# Side-chain substitutions in a minibinder against an integrase SAM-like domain

The site posed a problem of mixed chemistry. Its helices and loops set nonpolar side chains among acidic and basic ones, so a binder had to cover greasy surface without stranding polar groups or bringing like charges together. The target was an integrase SAM-like N-terminal domain-containing protein from Acidobacteriota, and the binder was a 79-residue minibinder. All structures and changes in binding were computed, not measured.

Target: MARTIFQTKTSSINRATKAVAATDVSAYCPDLDTWPRSWMGLEKDLPAGEQLLACFRPFIEHLASSTLSRKTIRRHVDNLWMLGGEIIRGLHYDPSLRKMPADRLLRNVIHEDGGPLVHNGSEEQQRSFDSTCRKFHRFLTQSQR

Starting binder: MVTRERAFELKIAALRALGVSDYVYTELEDPNEFRYAALDSDGDEWQAVVYLETGNLRLYRKRVGEIFFRNVYEYKAPQ

In silico complex, binder last:
């Protein structure tokens, strides 16, 4: 019986299932685990970036399991990277925010009407970004029940 | 497409209509759009962008005690 790399050592069906979900996410964002370092301006930014990534991951998995086209999912994932960058950039203007839990940061940044003003973004990029932020806001709201 | 002068007029009119103070620091980071920052008398911070291609404007506000800017006004130019 052929074994996939997903069973190499966790020895659990849950691990194999997570490996498959991670593979699906990897189709859209193979470098996801590098996002915290890609956002950081200071080493102090890393814990916040890692917490943000942990908040983003369930939403990315949700997108990957949806009926959206691959092109649409990739656009949302690119916009999430941009969102993380905007949030981490915000920490430089108010360093006390580095102590705030990432889920609280997100609730302050994204709304039912969209997200923050994107640095150097065109109007079309801002519209696309806001669409992702609205979808993420809905996801978070539904998850909170 | 709008001129830089028109973009400046749109920003000033929008901020004045919202009662924002006229302490303005202009930061031009992209030649295809004007970005604009202000601080009003209540201590709230403002950012505006006018998209030169369309003449559309967005205003964002970060209130005292808030963490990030939120879009609070949008103007769509007649085309």
């Amino acid at each position: 019986m052929a074994r996939t790399i997903f069973q190499t050592k966790t020895s659990s069906i849950n691990r194999a299932t997570k490996a498959v979900a991670a593979t699906d996410v990897s189709a859209y964002c193979p470098d996801l685990d590098t996002w915290p370092r890609s956002w950081m301006g200071l080493e102090k930014d890393l814990p916040a970036g890692e917490q943000l990534l942990a908040c983003f991951r369930p939403f990315i998995e949700h997108l990957a399991s949806s009926t959206l086209s691959r092109k649409t999912i990739r656009r949302h994932v690119d916009n999430l990277w941009m969102l993380g960058g905007e949030i981490i950039r915000g920490l430089h203007y108010d360093p006390s925010l580095r102590k705030m839990p990432a889920d609280r940061l997100l609730r302050n940044v994204i709304h039912e009407d969209g997200g923050p003003l994107v640095h150097n973004g065109s109007e079309e990029q801002q519209r696309s970004f806001d669409s992702t932020c609205r979808k993420f806001h809905r996801f978070l709201t539904q998850s909170q029940r | 497409m709008v001129t830089r002068e028109r973009a400046f007029e749109l920003k000033i009119a929008a901020l004045r209509a919202l009662g924002v103070s006229d302490y303005v620091y202009t930061e031009l980071e992209d030649p295809n759009e004007f970005r604009y920052a202000a601080l009003d008398s209540d201590g709230d911070e403002w950012q505006a962008v006018v998209y030169l291609e369309t003449g559309n404007l967005r205003l964002y506000r970060k209130r005292v005690g808030e963490i990030f800017f939120r879009n609070v006004y949008e103007y769509k130019a007649p085309q």

Each candidate was made from, and compared with, the current lead, which was initially the starting binder.

## Arg35Lys + Tyr51Arg + Ile67Val + Arg70Glu

Binder strand residues Arg35, Tyr51 and Arg70 lay against target Leu117, Glu123 and His111, respectively, while loop residue Ile67 touched target Leu97, Met100 and Asn108. Predicted binding of this candidate showed a loss relative to the current lead. No reliable bound arrangement emerged, and with several contact points altered together, no single substitution could be blamed.

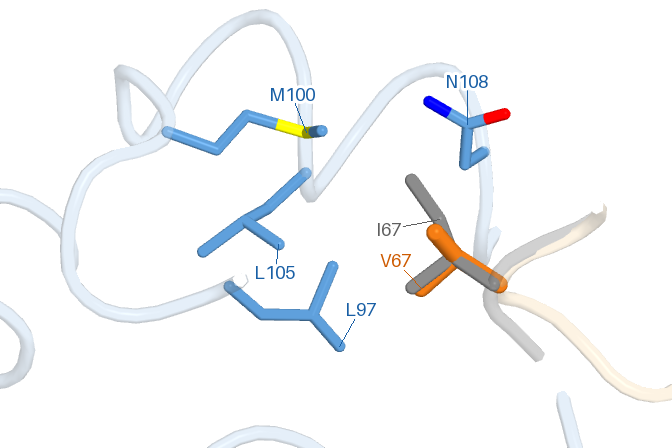
Ile67Val, overlaid on the earlier design's pose near target Leu97, Met100, Leu105 and Asn108, with the old side chain gray, the new one orange and target residues blue. Only one of the repeated predictions is pictured each time, with dashes for its possible hydrogen bonds; only those that persist from model to model count as bonds in the text.

## Tyr60Asn

Tyr60, on binder strand 4, rested against target Leu117. Tyr60Asn was expected to lower affinity for the target. The candidate could not be placed with confidence; a small polar amide was probably a poor substitute for a broad ring beside leucine.

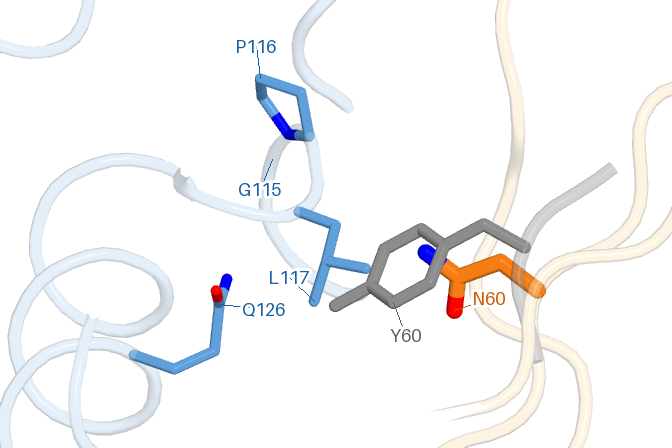
Tyr60Asn near target Pro116, Leu117 and Gln126.

## Tyr51His

Tyr51, on binder strand 3, lay against target Glu123. The modelled complex bearing Tyr51His was likely looser than with the current lead. Its geometry was uncertain, but histidine's smaller, more polar ring may have covered this surface less well.

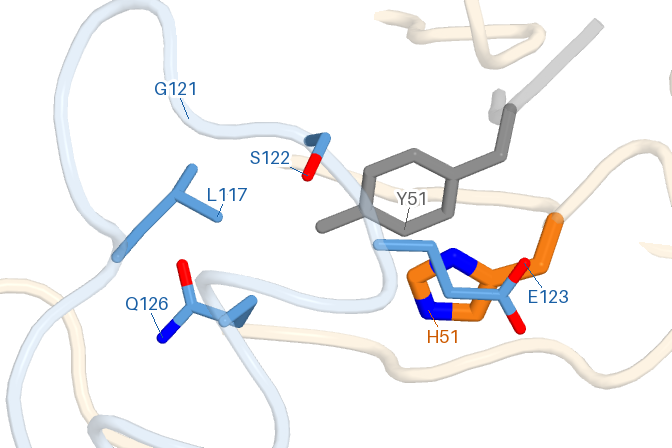
Tyr51His near target Gly121, Ser122 and Glu123.

## Tyr51Phe

This substitution removed only the hydroxyl from the binder ring that met target Glu123. By prediction, Tyr51Phe likely disfavored complex formation. No dependable pose resulted. The hydroxyl appeared to matter, although the starting model showed no hydrogen bond that would explain why.

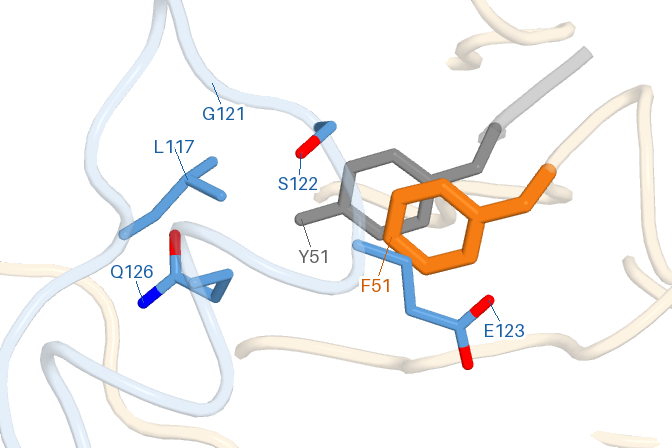
Tyr51Phe near target Leu117, Ser122 and Glu123.

## Tyr51Met

Here a flexible thioether chain replaced the binder tyrosine beside target Glu123. In the computational screen, Tyr51Met was predicted to weaken binding. The docking geometry was unresolved, and the result suggested that nonpolar bulk alone could not stand in for tyrosine.

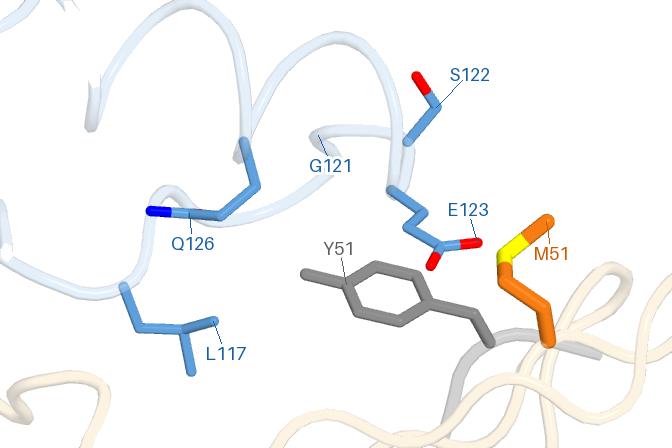
Tyr51Met near target Leu117, Glu123 and Gln126.

## Glu29Asp + Arg58Asn + Phe68His + Arg70His

Binder loop residue Glu29 had no persistent contact, whereas Arg58, on strand 4, touched target Gln126 and formed a salt bridge with Asp130. Binder Phe68, in a loop, met target Ile87, Gly90 and Val109, and Arg70 met His111. The combined change hurt predicted binding. No trustworthy complex was obtained. Removing the charge that paired with Asp130 was a plausible cause, but it was not tested alone.

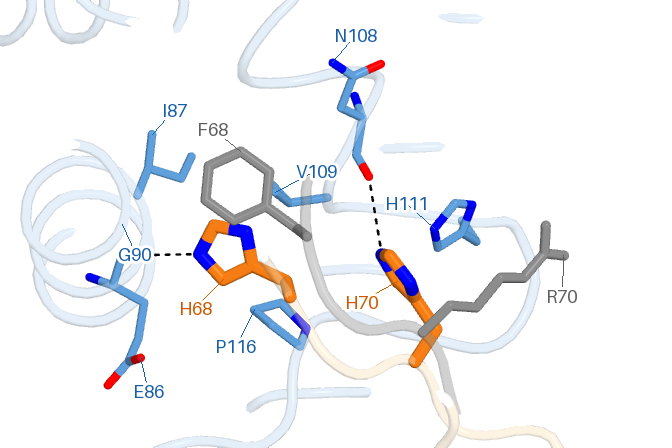
Phe68His and Arg70His near target Ile87, Gly90, Val109 and His111.

## Tyr51Glu

An acidic side chain replaced binder Tyr51 at its contact with target Glu123. When binding of this candidate was modelled, the result was a loss against the current lead. Its placement was unclear. Repulsion from Glu123 may have contributed, but the neutral replacements had also lost ground, suggesting that the position needed tyrosine's ring and hydroxyl together.

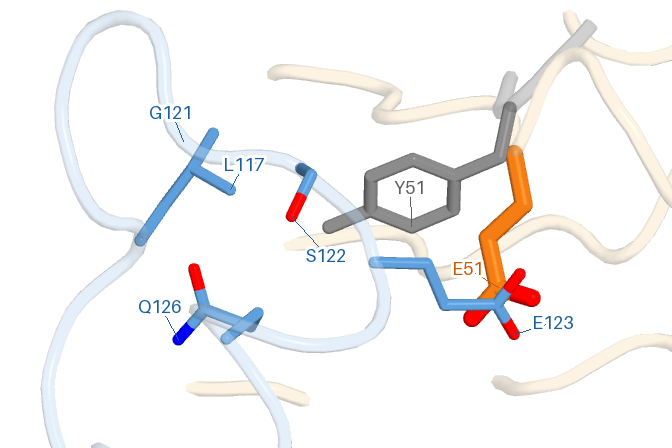
Tyr51Glu, overlaid on the earlier design's pose near target Ser122, Glu123 and Gln126.

## Arg70Met

Arg70, on binder strand 5, leaned on target His111. Arg70Met was expected to leave affinity essentially intact, and the lead was unchanged. Met70 kept the His111 contact and added Pro116. Binder Phe68 also reached Pro116, and Phe69 gained packing and a backbone hydrogen bond with target Leu117, while binder Arg35 and Val49 lost touch with that leucine. These shifts may have cancelled, and a positive charge at position 70 seemed dispensable in this background.

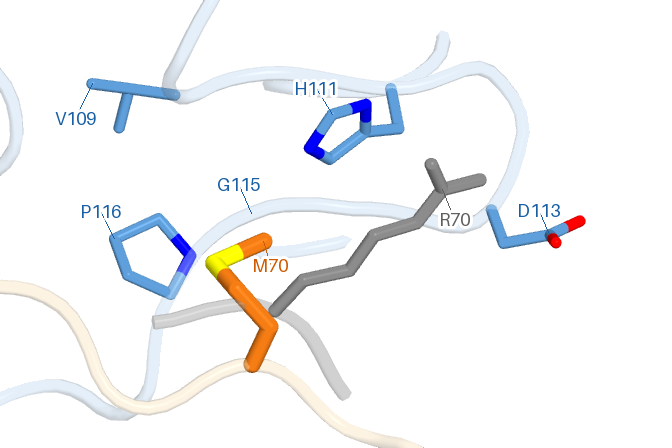
Arg70Met near target His111, Asp113 and Pro116.

## Leu18Met + Leu28Glu

Neither Leu18, in binder helix 1, nor Leu28, on strand 1, contacted the target consistently. The modelled complex bearing both substitutions was likely tighter than with the current lead, and this candidate became the lead. The new side chains made no lasting contacts either, although binder Phe68 now touched target Asn108. The contacts did not clearly explain the gain, which may have arisen indirectly through the binder's fold.

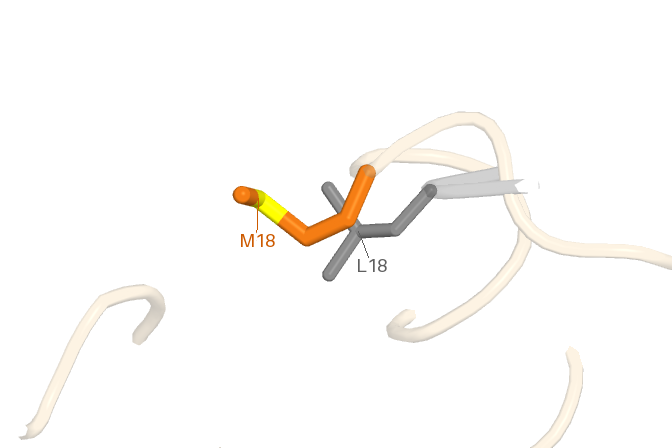
Leu18Met, with no target residue close enough to be drawn.

## Pro31Val + Phe68Trp + Phe69Trp + Arg70Gly

In the current lead, binder loop residue Pro31 grazed target Asn120, Phe68 met Leu97, Leu105, Asn108 and Val109, and Phe69 had no regular partner. Binder Arg70 touched target His111 and formed a salt bridge with Asp113. As modelled, these substitutions strongly disfavored complex formation. No convincing pose was found. Adjacent tryptophans may have crowded the loop, and glycine removed the side chain facing His111, but the effects could not be separated.

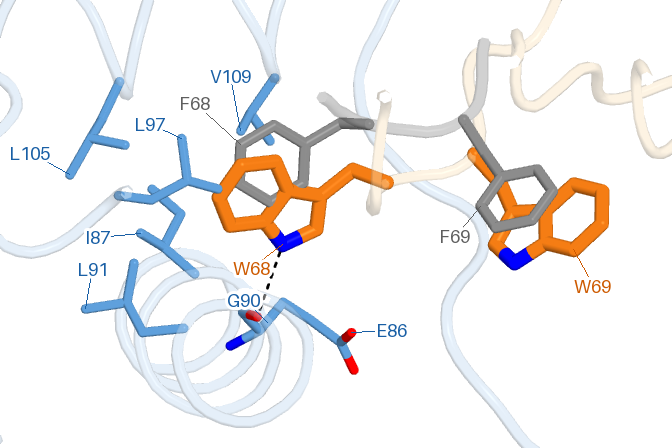
Phe68Trp and Phe69Trp near target Ile87, Leu97, Leu105 and Val109.

## Ile67Leu

Binder loop residue Ile67 sat against target Leu97, Met100 and Asn108. Ile67Leu was predicted to strengthen binding greatly and was carried forward. Leu67 kept the same partners, while binder Arg35 gained a hydrogen bond to the backbone of target Gly121. Because the two side chains are isomers, shape was the likely cause: branching one carbon farther from the backbone may have let the loop settle better against this largely nonpolar patch.

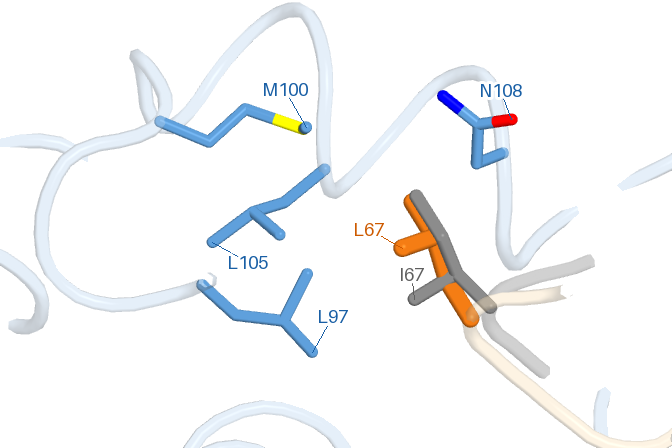
Ile67Leu near target Leu97, Met100, Leu105 and Asn108.

## Lys11Phe + Glu33Gly + Asp44Asn + Phe68Lys

Binder Lys11, in helix 1, and Asp44, on strand 3, had no sustained contacts. Binder Glu33, on strand 2, brushed target Gly121, Ser122 and Glu123, and Phe68 now rested on Leu105 and Val109. The combined change helped predicted binding by a large margin, and all four substitutions entered the lead.

Of the new residues, only Lys68 engaged the target, at Asn108 and His111. Binder Pro31 gained packing on target Asn120, and Asn32 hydrogen-bonded to the Asn120 backbone and touched Gly121. Binder Arg35 lost its bond to Gly121, Tyr60 lost contact with Pro116, and Leu67 left Leu97. Removing an acid near Glu123 may have let the neighboring binder loop approach, and lysine may have suited its polar partners, but neither effect was isolated.

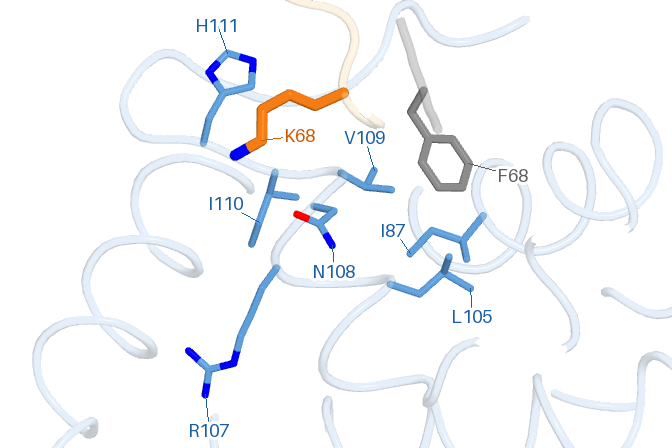
Phe68Lys near target Leu105, Asn108, Val109 and His111.

## Tyr60Ile

Binder Tyr60 still lay against target Leu117. Computed binding of the Tyr60Ile candidate showed a large loss relative to the current lead. Ile60 retained the Leu117 contact and binder Asp30 reached target Asn120, but binder Arg58 lost Gln126 and Lys68 lost His111. Together with Tyr60Asn, this suggested that tyrosine's size and flat shape supported the surrounding interface in a way that hydrophobicity alone did not.

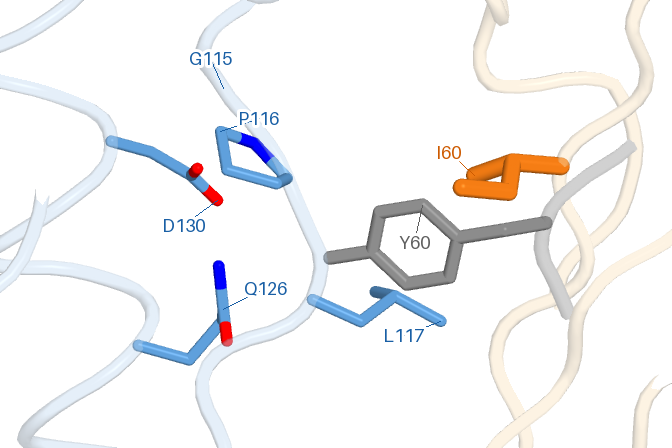
Tyr60Ile near target Pro116, Leu117, Gln126 and Asp130.

## Glu28Lys + Pro31Val + Leu67Phe + Lys68Asn

Binder Glu28 skimmed target Tyr93 and His119, Pro31 met Asn120, Leu67 met Met100 and Asn108, and Lys68 met Asn108 and His111. These substitutions were expected to leave affinity about the same and were not retained. Lys28 had only marginal contact with Tyr93, and Val31 stayed against Asn120, adding a hydrogen bond through its own backbone. Phe67 kept only Asn108, while Asn68 hydrogen-bonded to that residue's backbone. The new bonds may have offset the lost packing on Met100 and His111.

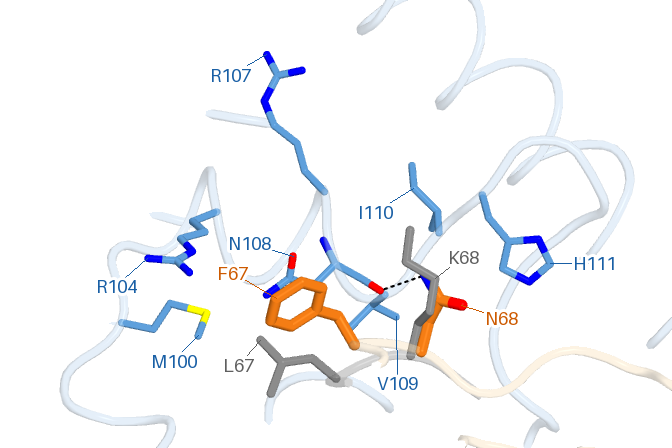
Leu67Phe and Lys68Asn near target Met100, Asn108 and His111.

## Asn56Arg

Asn56, on binder strand 4, touched target Glu123 and hydrogen-bonded to it. The modelled complex bearing Asn56Arg was likely much looser than with the current lead. Arg56 formed a salt bridge with Glu123, but its charge also came close to target Arg127. That repulsion, with the added bulk, probably outweighed the ion pair.

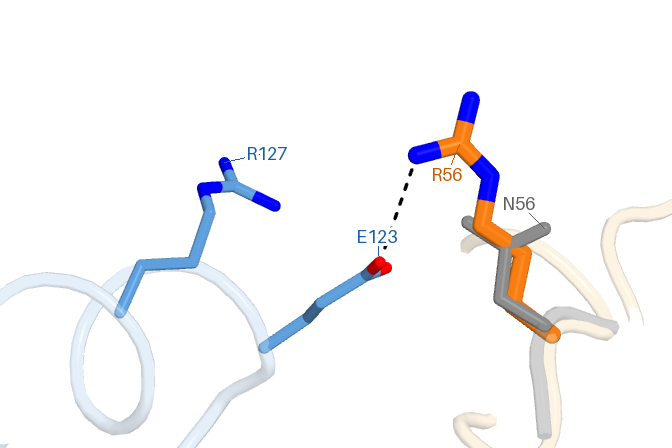
Asn56Arg near target Glu123 and Arg127.

## Asn56Lys

Lysine replaced the binder amide that hydrogen-bonded to target Glu123. In the prediction, Asn56Lys likely disfavored complex formation, though less severely than arginine. Lys56 also paired with Glu123 while approaching Arg127, and binder Arg35 lost a hydrogen bond to the backbone of target Leu117. Both results pointed to a short, neutral donor as the better partner for an acid flanked by a positive charge.

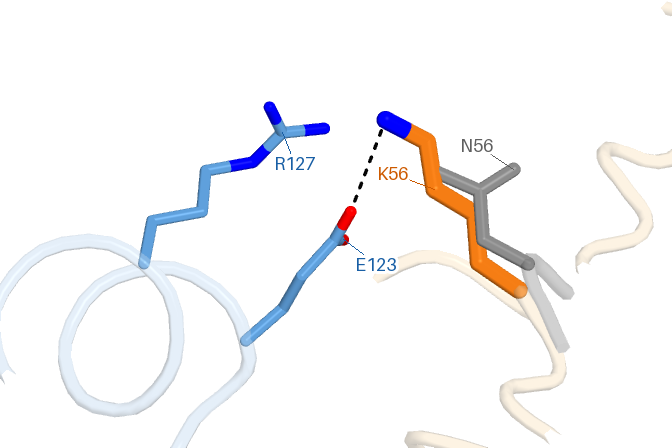
Asn56Lys near target Glu123 and Arg127.

## Glu29Trp

Binder loop residue Glu29 made only glancing contact with target Asn120. Glu29Trp was predicted to leave binding roughly unchanged and was not adopted. Trp29 was just as peripheral, so its large ring probably found little surface to cover.

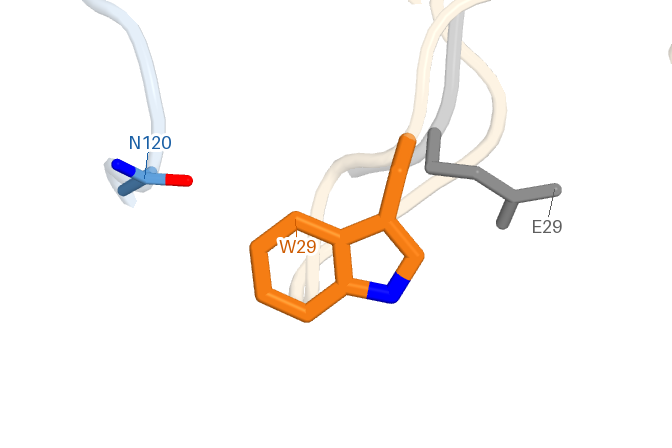
Glu29Trp near target Asn120.

## Final design and requirements of the site

The best design carried Lys11Phe + Leu18Met + Leu28Glu + Glu33Gly + Asp44Asn + Ile67Leu + Phe68Lys. It was predicted to bind far better than the starting binder, and its interface was modelled with confidence.

Final binder: MVTRERAFELFIAALRAMGVSDYVYTEEEDPNGFRYAALDSDGNEWQAVVYLETGNLRLYRKRVGELKFRNVYEYKAPQ

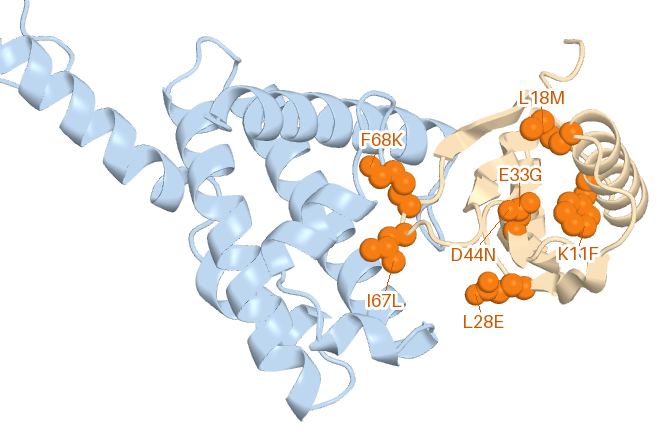
The whole final complex, with the target pale blue, the binder pale orange and side chains that differ from the start shown as orange spheres.

The predictions favored a binder that combined packing on target Leu117 with a polar network around it. Binder Val49 and Tyr60 covered that leucine, as did Arg35, which also hydrogen-bonded to His119 and the backbone of Leu117 and Val118. Binder residues 30 to 32 held the target loop around Asn120. Target Glu123 was best served by binder Tyr51 and the small neutral donors Thr54 and Asn56, while binder Arg58 paired with target Asp130.

Beside target Met100 and Asn108, leucine was preferred to isoleucine at binder position 67. Binder Lys68, the Phe69 backbone and Arg70 gathered around target His111, with Arg70 also pairing with Glu112, although position 68 accepted polar residues in combination and position 70 had tolerated methionine earlier. The predictions argued against replacing Tyr51, shrinking Tyr60, or placing a long cation at position 56, where a salt bridge to target Glu123 came with a like charge nearby at Arg127.